A helical minibinder against ribosome-binding factor A

A tyrosine on a beta strand is the landmark of this site on ribosome-binding factor A from Microcystis, a protein that helps the small ribosomal subunit mature. Near it the sheet presents a methionine and a serine, and the flanking helices add leucines, methionines and several polar groups.

Target sequence: MANDRRVSRVSSLIKREVSQMLLMEIKDDRVGAGMVSVTDVDLSHDLQHAKIFVSIYGNEDAKAETMAGLKASAGFVRRELGQRIRLRRTPEVVFLEDSSLERGDRMLHLLDHIKTDRPPEDDDSEEE

Starting binder, 88 residues: GYYQELRKKFLEENLEKIYEVIKERIKEAVKDLSEKQYEILALFSLDDFINFYAYLPDEIEFSEETFKEFLDSFLKIQLKKIKKVASQ

Co-folded model of the target and the binder:
Amino acid sequence: MANDRRVSRVSSLIKREVSQMLLMEIKDDRVGAGMVSVTDVDLSHDLQHAKIFVSIYGNEDAKAETMAGLKASAGFVRRELGQRIRLRRTPEVVFLEDSSLERGDRMLHLLDHIKTDRPPEDDDSEEE
Amino acid sequence: GYYQELRKKFLEENLEKIYEVIKERIKEAVKDLSEKQYEILALFSLDDFINFYAYLPDEIEFSEETFKEFLDSFLKIQLKKIKKVASQ
């Protein structure tokens, strides 16, 4: 119960931090072969394993090259998460491709993401 | 906090308008793509911007002026990436 809210909060933090790293900080040139967006983070209940789902714009060679660069960067990403997110142990990181690209679905997903993170007007608990 | 919620509300209320601004900035910077390609690039850019902007620390003030400044700074970086991908 409380763990589900914590998992959701940490997943949102991971998504934010990884999105920033992809935008500004990852140095492996292969990651730039395609354009990358983090679409979801699936964090295990024990907070030890994070699956980071990405969508990639590019041809099949660019997608493969981007995924190879992301996999090579998993150690760097994990270390940066450890510095930015205060957990007892930093989760292991795995990048997985999400091949969904439909405009309508993406806009609804983005809108839902924004609404889900909206707190109540009172400074009440963020629990459901 | 307060400013984070204002940013999220602004994004929610203006999502389509922000998408169109981004798409037009991409069209200005990169020529000879299909409309479908511009849409996809704009959607990826919008997603990145939301994940970055919505979660800025609450100490960072929200106003329409700061929104425009942050979007412009984001796009300068993003357009370089798009030009690289488009040249392939």
């Amino acid at each position: 119960m409380a763990n589900d809210r914590r998992v959701s909060r940490v997943s949102s933090l991971i998504k934010r931090e990884v999105s920033q790293m992809l935008l500004m900080e990852i140095k492996d040139d292969r990651v730039g072969a395609g354009m990358v967006s983090v679409t979801d983070v699936d964090l295990s209940h024990d907070l030890q394993h994070a699956k980071i789902f990405v969508s990639i714009y590019g041809n099949e060679d660019a997608k493969a090259e981007t995924m190879a660069g992301l996999k090579a960067s998993a150690g760097f990403v994990r270390r940066e998460l450890g510095q930015r997110i205060r957990l007892r142990r930093t989760p292991e990181v795995v990048f997985l491709e999400d091949s969904s690209l439909e405009r309508g679905d993406r806009m609804l997903h983005l809108l839902d993401h924004i609404k889900t993170d909206r707190p109540p007007e009172d400074d009440d608990s963020e629990e459901e | 906090g307060y400013y984070q919620e204002l940013r999220k509300k602004f994004l929610e209320e203006n999502l389509e308008k922000i998408y169109e601004v981004i798409k037009e900035r991409i069209k200005e910077a990169v020529k000879d793509l299909s409309e479908k390609q511009y849409e996809i690039l704009a959607l990826f850019s919008l997603d990145d911007f939301i994940n970055f902007y919505a979660y800025l620390p609450d100490e960072i003030e929200f106003s329409e002026e700061t929104f425009k400044e942050f979007l412009d700074s984001f796009l300068k970086i993003q357009l370089k990436k798009i030009k690289k991908v488009a040249s392939q």

All structures and outcomes described here are computed predictions, and none rests on a binding measurement.

The binder's second helix lies across the site, with Phe44 against the target's sheet around Met35, Ser37 and Tyr57. Its first helix meets the target helix carrying Met107 and Leu111, and its third reaches target Leu23, Met24 and Met35. Each variant carries mutations in the working design, the best binder so far, which at first is the starting sequence.

1. Lys9 to Met, Leu15 to Met and Tyr55 to Arg come together. In the first helix, Lys9 has no lasting contact and Leu15 rests on target Met107 and Leu111; in the second, Tyr55 hydrogen-bonds to target Arg16 and Asp117. In this variant, predicted binding is far weaker than in the working design. No reliable bound structure emerges. An arginine beside target Arg16 could be repelled, but the mutations cannot be judged separately.

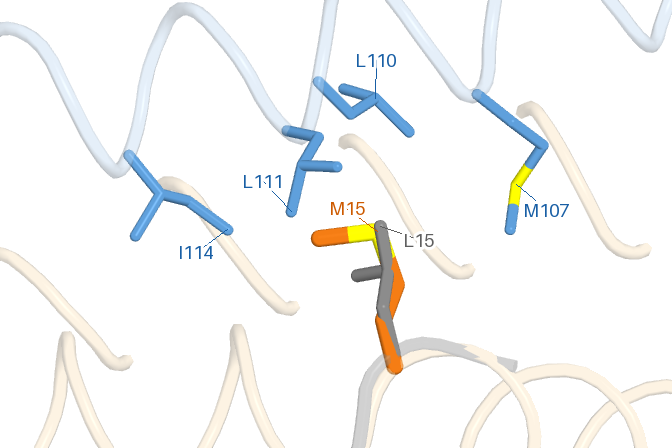
Leu15 to Met, overlaid on the earlier pose, with the old side chain gray, the new one orange, and target Met107, Leu110, Leu111 and Ile114 blue. The close-ups each come from a single predicted structure, whose polar contacts are dashed; the description keeps to bonds found in a majority of the models.

2. Asp47 to Lys and Phe52 to Tyr, in the second helix, join Val85 to Met in the third. Asp47 hydrogen-bonds to target Ser37, Phe52 has no regular partner, and Val85 sits against target Gly34, Met35 and Tyr57. Given these mutations, the variant is expected to fall short of the working design. Its placement is uncertain, though either lysine or methionine may be too long for the space it inherits.

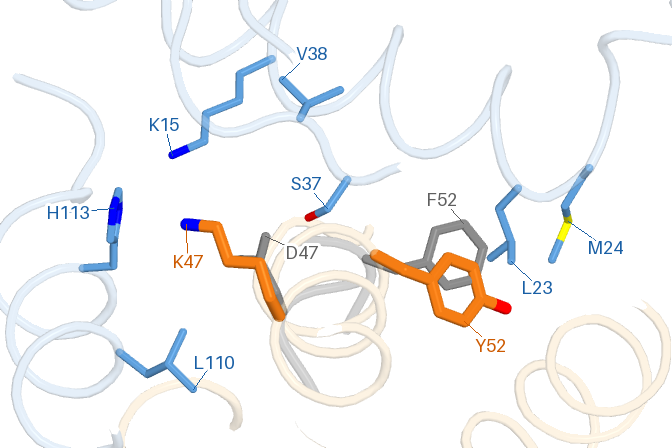
Asp47 to Lys and Phe52 to Tyr, with target residues including Leu23, Ser37, Val38 and Leu110.

3. Lys9 to Asp accompanies Leu41 to Phe and Leu43 to Gln. Lys9 is unengaged, while in the second helix Leu41 touches target Met35 and Tyr57 and Leu43 grazes target Met107. Judged against the working design, the set confers greatly diminished predicted binding. The complex is too uncertain to show which mutation is responsible.

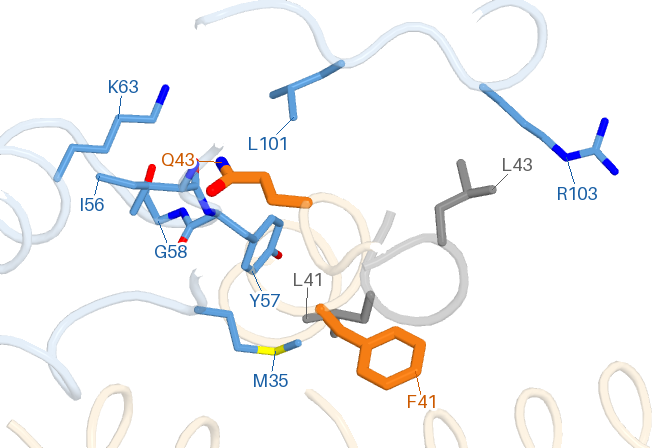
Leu43 to Gln and Leu41 to Phe, overlaid on the earlier pose, near target Met35, Tyr57 and Leu101.

4. Tyr19 to Phe removes the hydroxyl from a first-helix ring that only brushes target Met107. In this variant, the modelled bond with the target is about as strong as in the working design. Phe19 settles on that methionine, binder Asp48 meets target Ser37, and binder Asn51 hydrogen-bonds to target Ser19 and the Val38 backbone. The hydroxyl seems dispensable, but the added contacts bring no clear gain and the mutation is set aside.

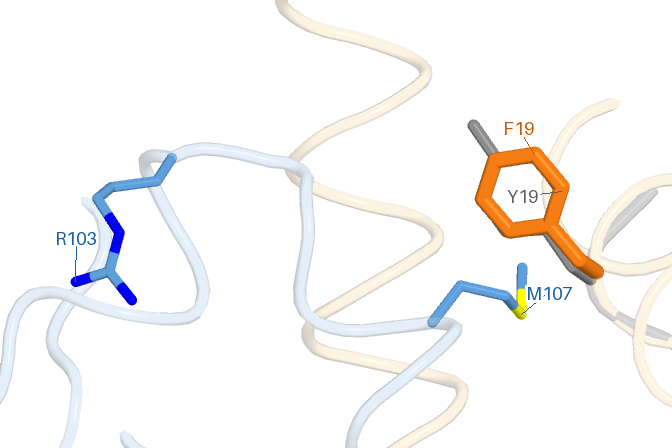
Tyr19 to Phe beside target Arg103 and Met107.

5. Leu41 to Phe, now alone, enlarges a side chain lying on target Met35 and Tyr57. The variant is expected roughly to equal the working design in binding. The ring keeps both partners; binder Ile77 gains target Leu23, while binder Val85 loses target Tyr57. Leucine stays, but this tolerance suggests that the loss in variant 3 involves the other mutations.

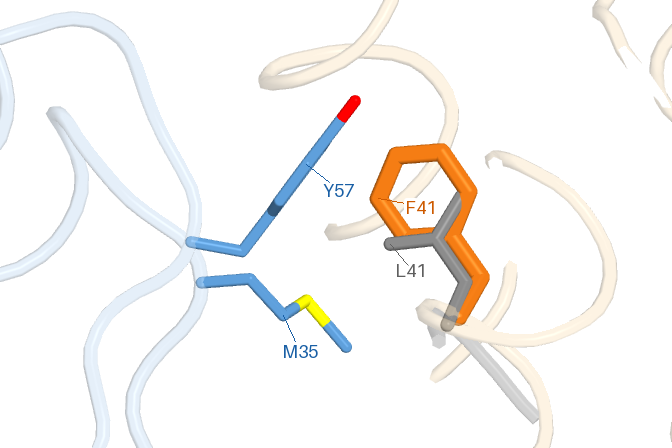
Leu41 to Phe beside target Met35 and Tyr57.

6. Val85 to Ala trims the side chain covering target Gly34, Met35 and Tyr57. Relative to the working design, it confers diminished predicted binding. No dependable pose is found, but alanine is plausibly too small to cover this nonpolar patch.

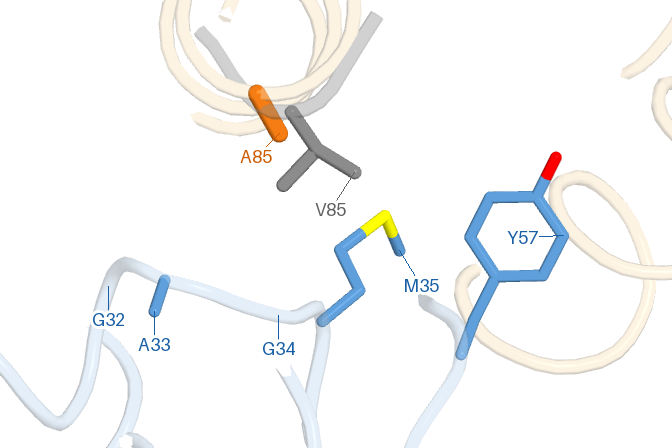
Val85 to Ala, overlaid on the earlier pose, near target Gly34, Met35 and Tyr57.

7. Gln37 to Met alters a second-helix residue that just reaches target Tyr57. In this variant, the computed association is far weaker than in the working design. The binder has no well-defined placement, and so slight an original contact does not explain so large a loss.

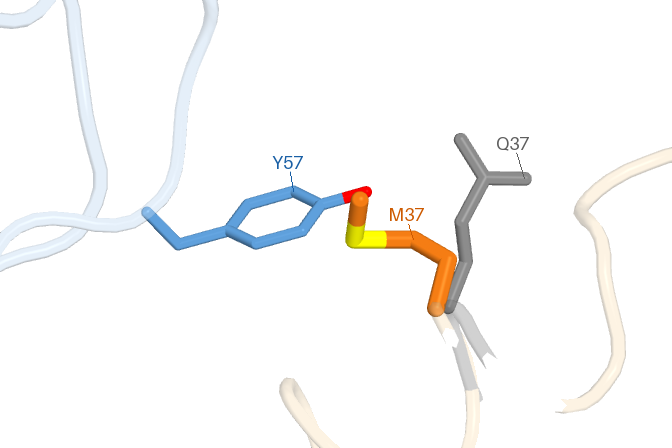
Gln37 to Met, overlaid on the earlier pose, beside target Tyr57.

8. Leu46 to Tyr, Ile50 to Ala and Ile77 to Leu are combined. In the second helix, Leu46 lies on target Met107 and Leu110 and Ile50 on target Ile114; in the third, Ile77 meets target Met24. The variant is expected to fall far short of the working design. Its bound geometry is unresolved. Crowding at position 46, a cavity at 50 or altered branching at 77 could each contribute.

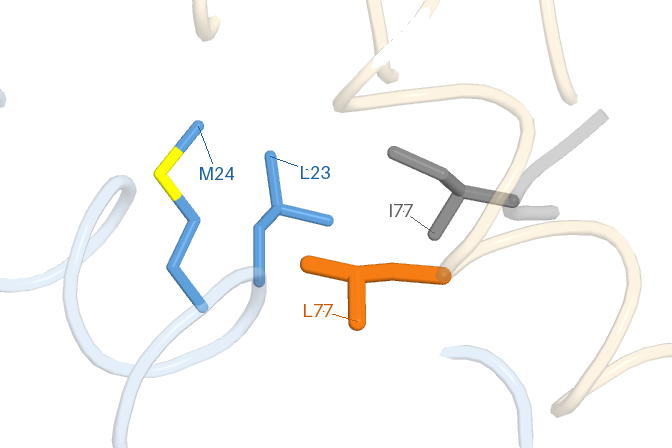
Ile77 to Leu beside target Leu23 and Met24.

9. Ile40 to Pro replaces a second-helix residue that leans on target Tyr57. Judged against the working design, it confers diminished modelled binding. No trustworthy complex results. Proline lacks the amide hydrogen used in helical hydrogen bonding, so it may distort the helix as well as give up the isoleucine's packing.

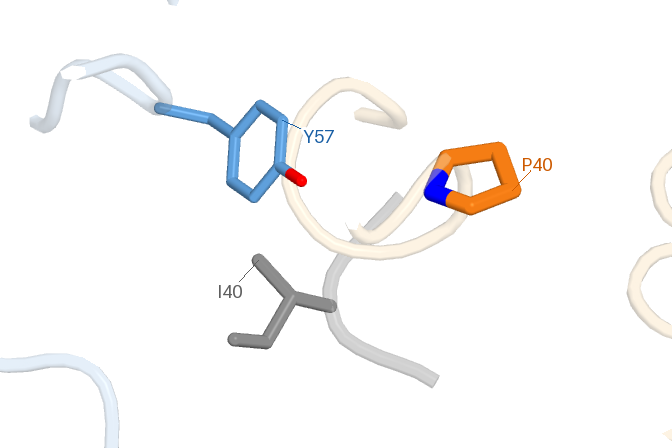
Ile40 to Pro, overlaid on the earlier pose, beside target Tyr57.

10. Ile82 to Phe puts a ring where the third helix touches target Met35. In this variant, predicted binding is far weaker than in the working design. The pose is doubtful, but binder Leu41, Phe44 and Val85 already surround that methionine and may leave no room for the ring.

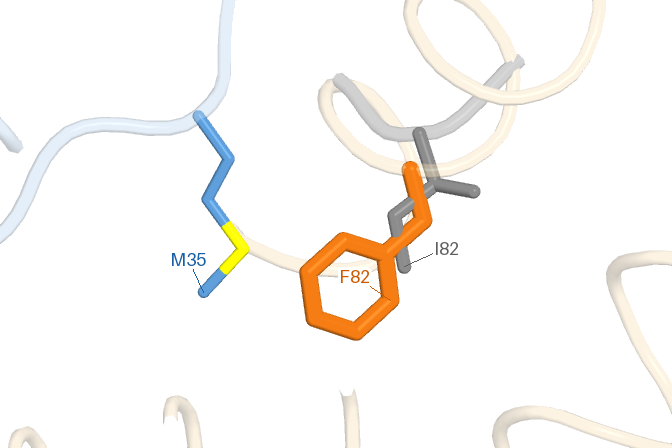
Ile82 to Phe beside target Met35.

11. Lys9 to Glu, Tyr19 to Phe and Asp47 to Asn come together. Lys9 has no steady partner, Tyr19 brushes target Met107, and Asp47 hydrogen-bonds to target Ser37 while touching Leu110. The variant is expected to surpass the working design by a wide margin, and it takes its place. Asn47 keeps the aspartate's contacts, reaches target Leu101 and hydrogen-bonds to the backbone of target Val38. Phe19 rests on target Met107, and Glu9 skims target Arg118. Binder Glu12, Asp48 and Asn51 gain target Ile114, Ser37 and Lys15, respectively. A neutral amide can donate a hydrogen bond and is easier to bury than a carboxylate, so Asn47 is a plausible cause. Phe19 alone changes little, but no variant separates Asn47 from Glu9.

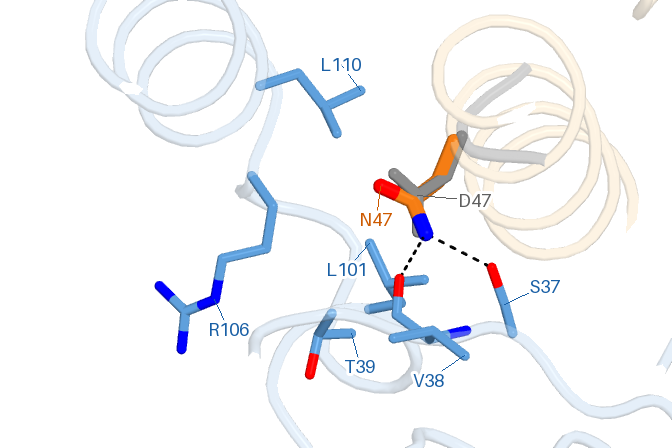
Asp47 to Asn among target Ser37, Val38, Leu101 and Leu110.

12. Asp48 to Leu removes a second-helix carboxylate that now hydrogen-bonds to target Ser37. Against the new working design, it confers greatly diminished predicted binding. Leu48 touches target Ser19 instead. Binder Lys81 gains target Met35, but binder Val85 loses it and binder Glu12 loses target Ile114. Nonpolar bulk apparently cannot replace the polar link to the strand.

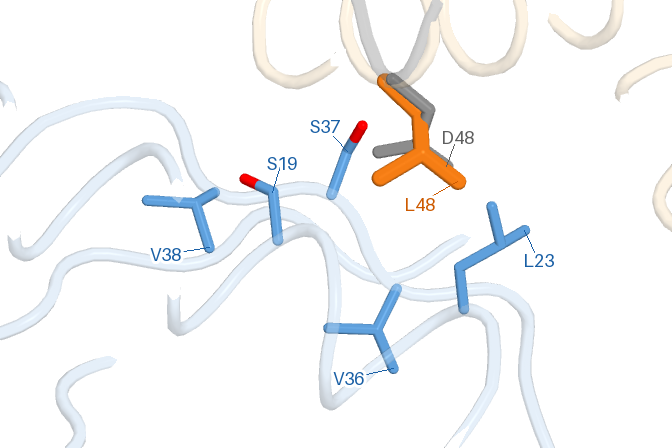
Asp48 to Leu near target Ser19, Leu23 and Ser37.

13. Lys8 to Phe, Lys36 to Gln and Asp48 to Tyr are combined. Lys8, in the first helix, lightly meets target Ile114, Asp117 and Arg118; in the second, Lys36 hydrogen-bonds to the backbone of target Arg103 and Asp48 to target Ser37. In this variant, the modelled bond is weaker than in the working design. Phe8 lies more fully on the lysine's neighbors and target Pro119, while Gln36 disengages. Tyr48 hydrogen-bonds to the backbone of target Ser19 and Leu23, holding target Ser37 through its own backbone, and binder Phe44 loses that serine. The lost interactions may outweigh the new ones, though no single mutation can be blamed.

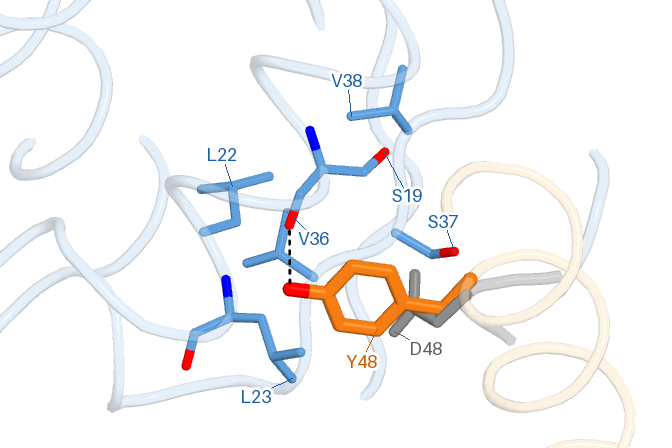
Asp48 to Tyr near target Ser19, Leu22, Leu23 and Ser37.

14. Glu12 to Gln, Leu15 to Gln and Leu43 to Asp come next. Glu12, in the first helix, touches target Ile114 and forms a salt bridge with target Arg118; Leu15 covers target Met107 and Leu111, and Leu43 target Gly104 and Leu110. The variant is expected to bind less well than the working design. Gln12 now meets target Lys115, Gln15 retains only target Leu111, and Asp43 lies against target Met107. Losing the salt bridge and setting polar groups on a nonpolar surface are both likely costs.

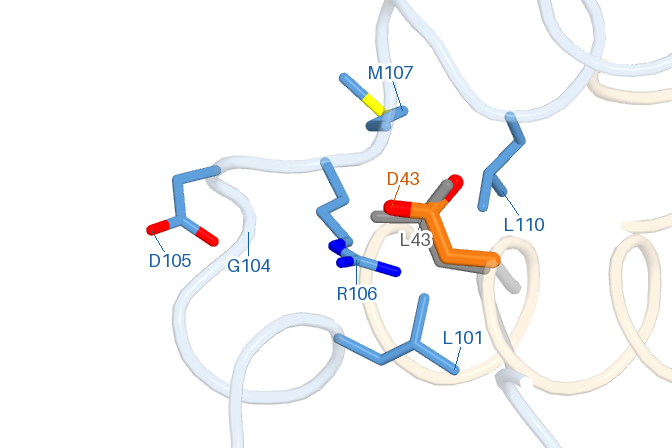
Leu43 to Asp near target Leu101, Gly104, Met107 and Leu110.

15. Leu41 to Phe returns in the current background, where the leucine still contacts target Met35 and Tyr57. Judged against the working design, it confers improved predicted binding and is carried forward. Phe41 keeps those partners, binder Phe52 gains target Gln20, and binder Val85 loses target Tyr57. An aromatic ring may suit its methionine and tyrosine neighbors, but the same mutation is neutral in variant 5. The benefit seems to depend on the surrounding sequence in a way the contacts do not fully explain.

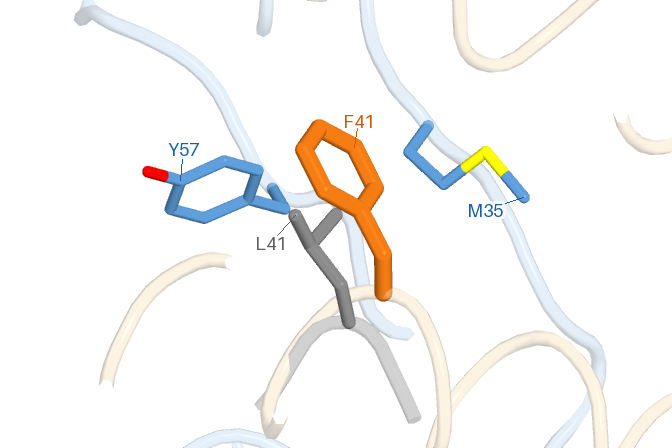
Leu41 to Phe with target Met35 and Tyr57.

16. Phe52 to Ile exchanges a ring resting on target Gln20 for a smaller, branched side chain. In this variant, computed binding is stronger than in the working design, and the mutation is kept. Ile52 touches target Ser19 as well as Gln20, which suggests that the compact shape sits better against this target helix.

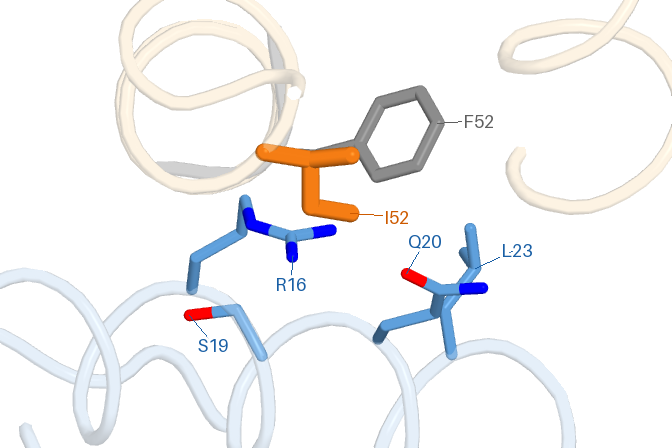
Phe52 to Ile near target Arg16, Ser19, Gln20 and Leu23.

17. Phe44 to Tyr adds a hydroxyl to the ring contacting target Met35, Ser37, Ser55, Ile56, Tyr57 and Leu101. The variant is expected approximately to match the working design in binding and is not adopted. Tyr44 keeps the same neighbors, and binder Glu39 gains a salt bridge with target Arg106. The ring, common to both residues, probably does the work.

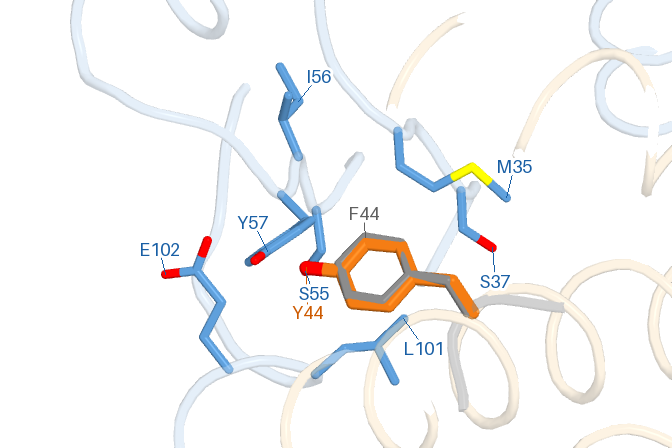
Phe44 to Tyr among target Met35, Ser37, Ser55, Tyr57 and Leu101.

18. Ser45 to Asp, Asp48 to Glu and Ile82 to Val are combined. Ser45, in the second helix, grazes target Met35, Ile82 rests on that methionine, and Asp48 hydrogen-bonds to target Ser37. Compared with the working design, the set confers greatly diminished predicted binding. No credible pose remains. Added charge, an overlong acid and reduced packing are all possible causes.

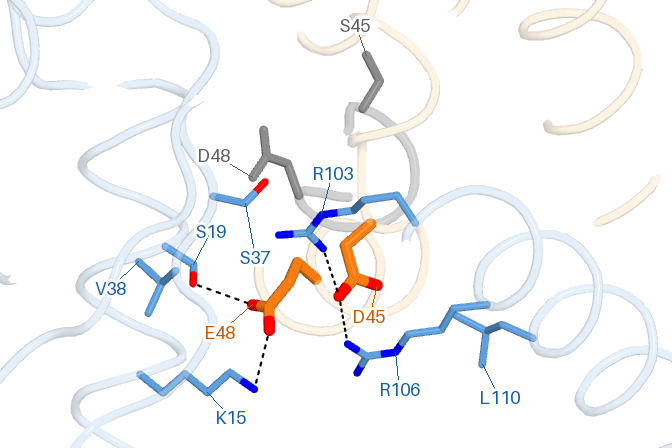
Asp48 to Glu and Ser45 to Asp, with target residues including Lys15, Ser19, Ser37 and Val38.

19. Lys17 to Leu changes a first-helix residue with no persistent target contact. In this variant, predicted binding is about as strong as in the working design, which stays unchanged. The leucine finds no partner either, presumably because the position lies outside the interface.

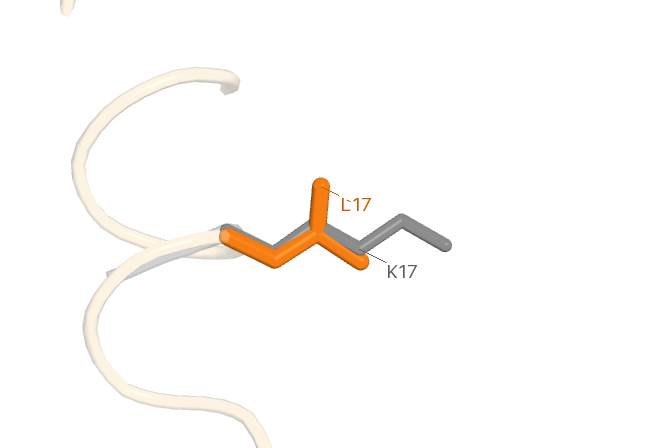
Lys17 to Leu, with no target residue near enough to be drawn.

The best design overall is variant 16, which carries Lys9 to Glu, Tyr19 to Phe, Leu41 to Phe, Asp47 to Asn and Phe52 to Ile. It is predicted to bind far better than the starting design, and its interface is modelled with confidence.

Final sequence: GYYQELRKEFLEENLEKIFEVIKERIKEAVKDLSEKQYEIFALFSLNDFINIYAYLPDEIEFSEETFKEFLDSFLKIQLKKIKKVASQ

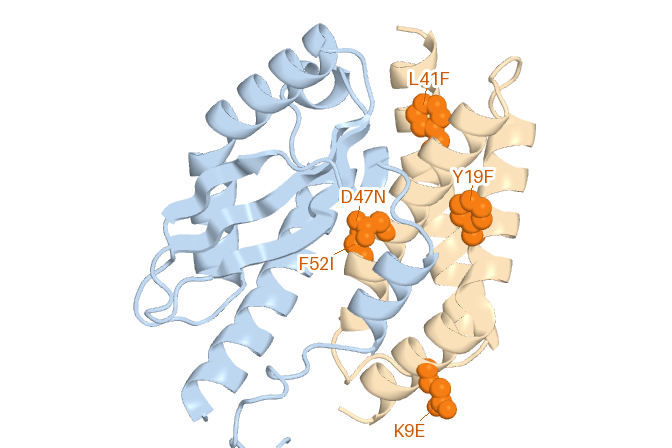
The whole final complex, with the target pale blue, the binder pale orange and the side chains that differ from the start as orange spheres.

The predictions favor a binder that covers target Met35 and Tyr57 with closely fitted nonpolar side chains: aromatic rings at binder positions 41 and 44, isoleucines at 40 and 82, and valine at 85. Along the strand bearing target Ser37 and Val38, they favor short hydrogen-bonding residues, namely binder Asn47, Asp48 and Asn51.

On one flank, binder Leu15, Phe19, Leu43, Leu46 and Ile50 give the target helix from Met107 to Ile114 a nonpolar partner. On the other, binder Ile52 fits against target Ser19 and Gln20, and binder Phe74 and Ile77 cover target Leu23. Binder Tyr55 links the flanks through target Arg16 and Asp117.

The predictions disfavor leucine at binder position 48, proline at 40, phenylalanine at 82, alanine at 85 and, for unclear reasons, methionine at 37. On the less certain evidence of combined mutations, they also argue against polar residues at 15 and 43 and positive charges at 47 and 55.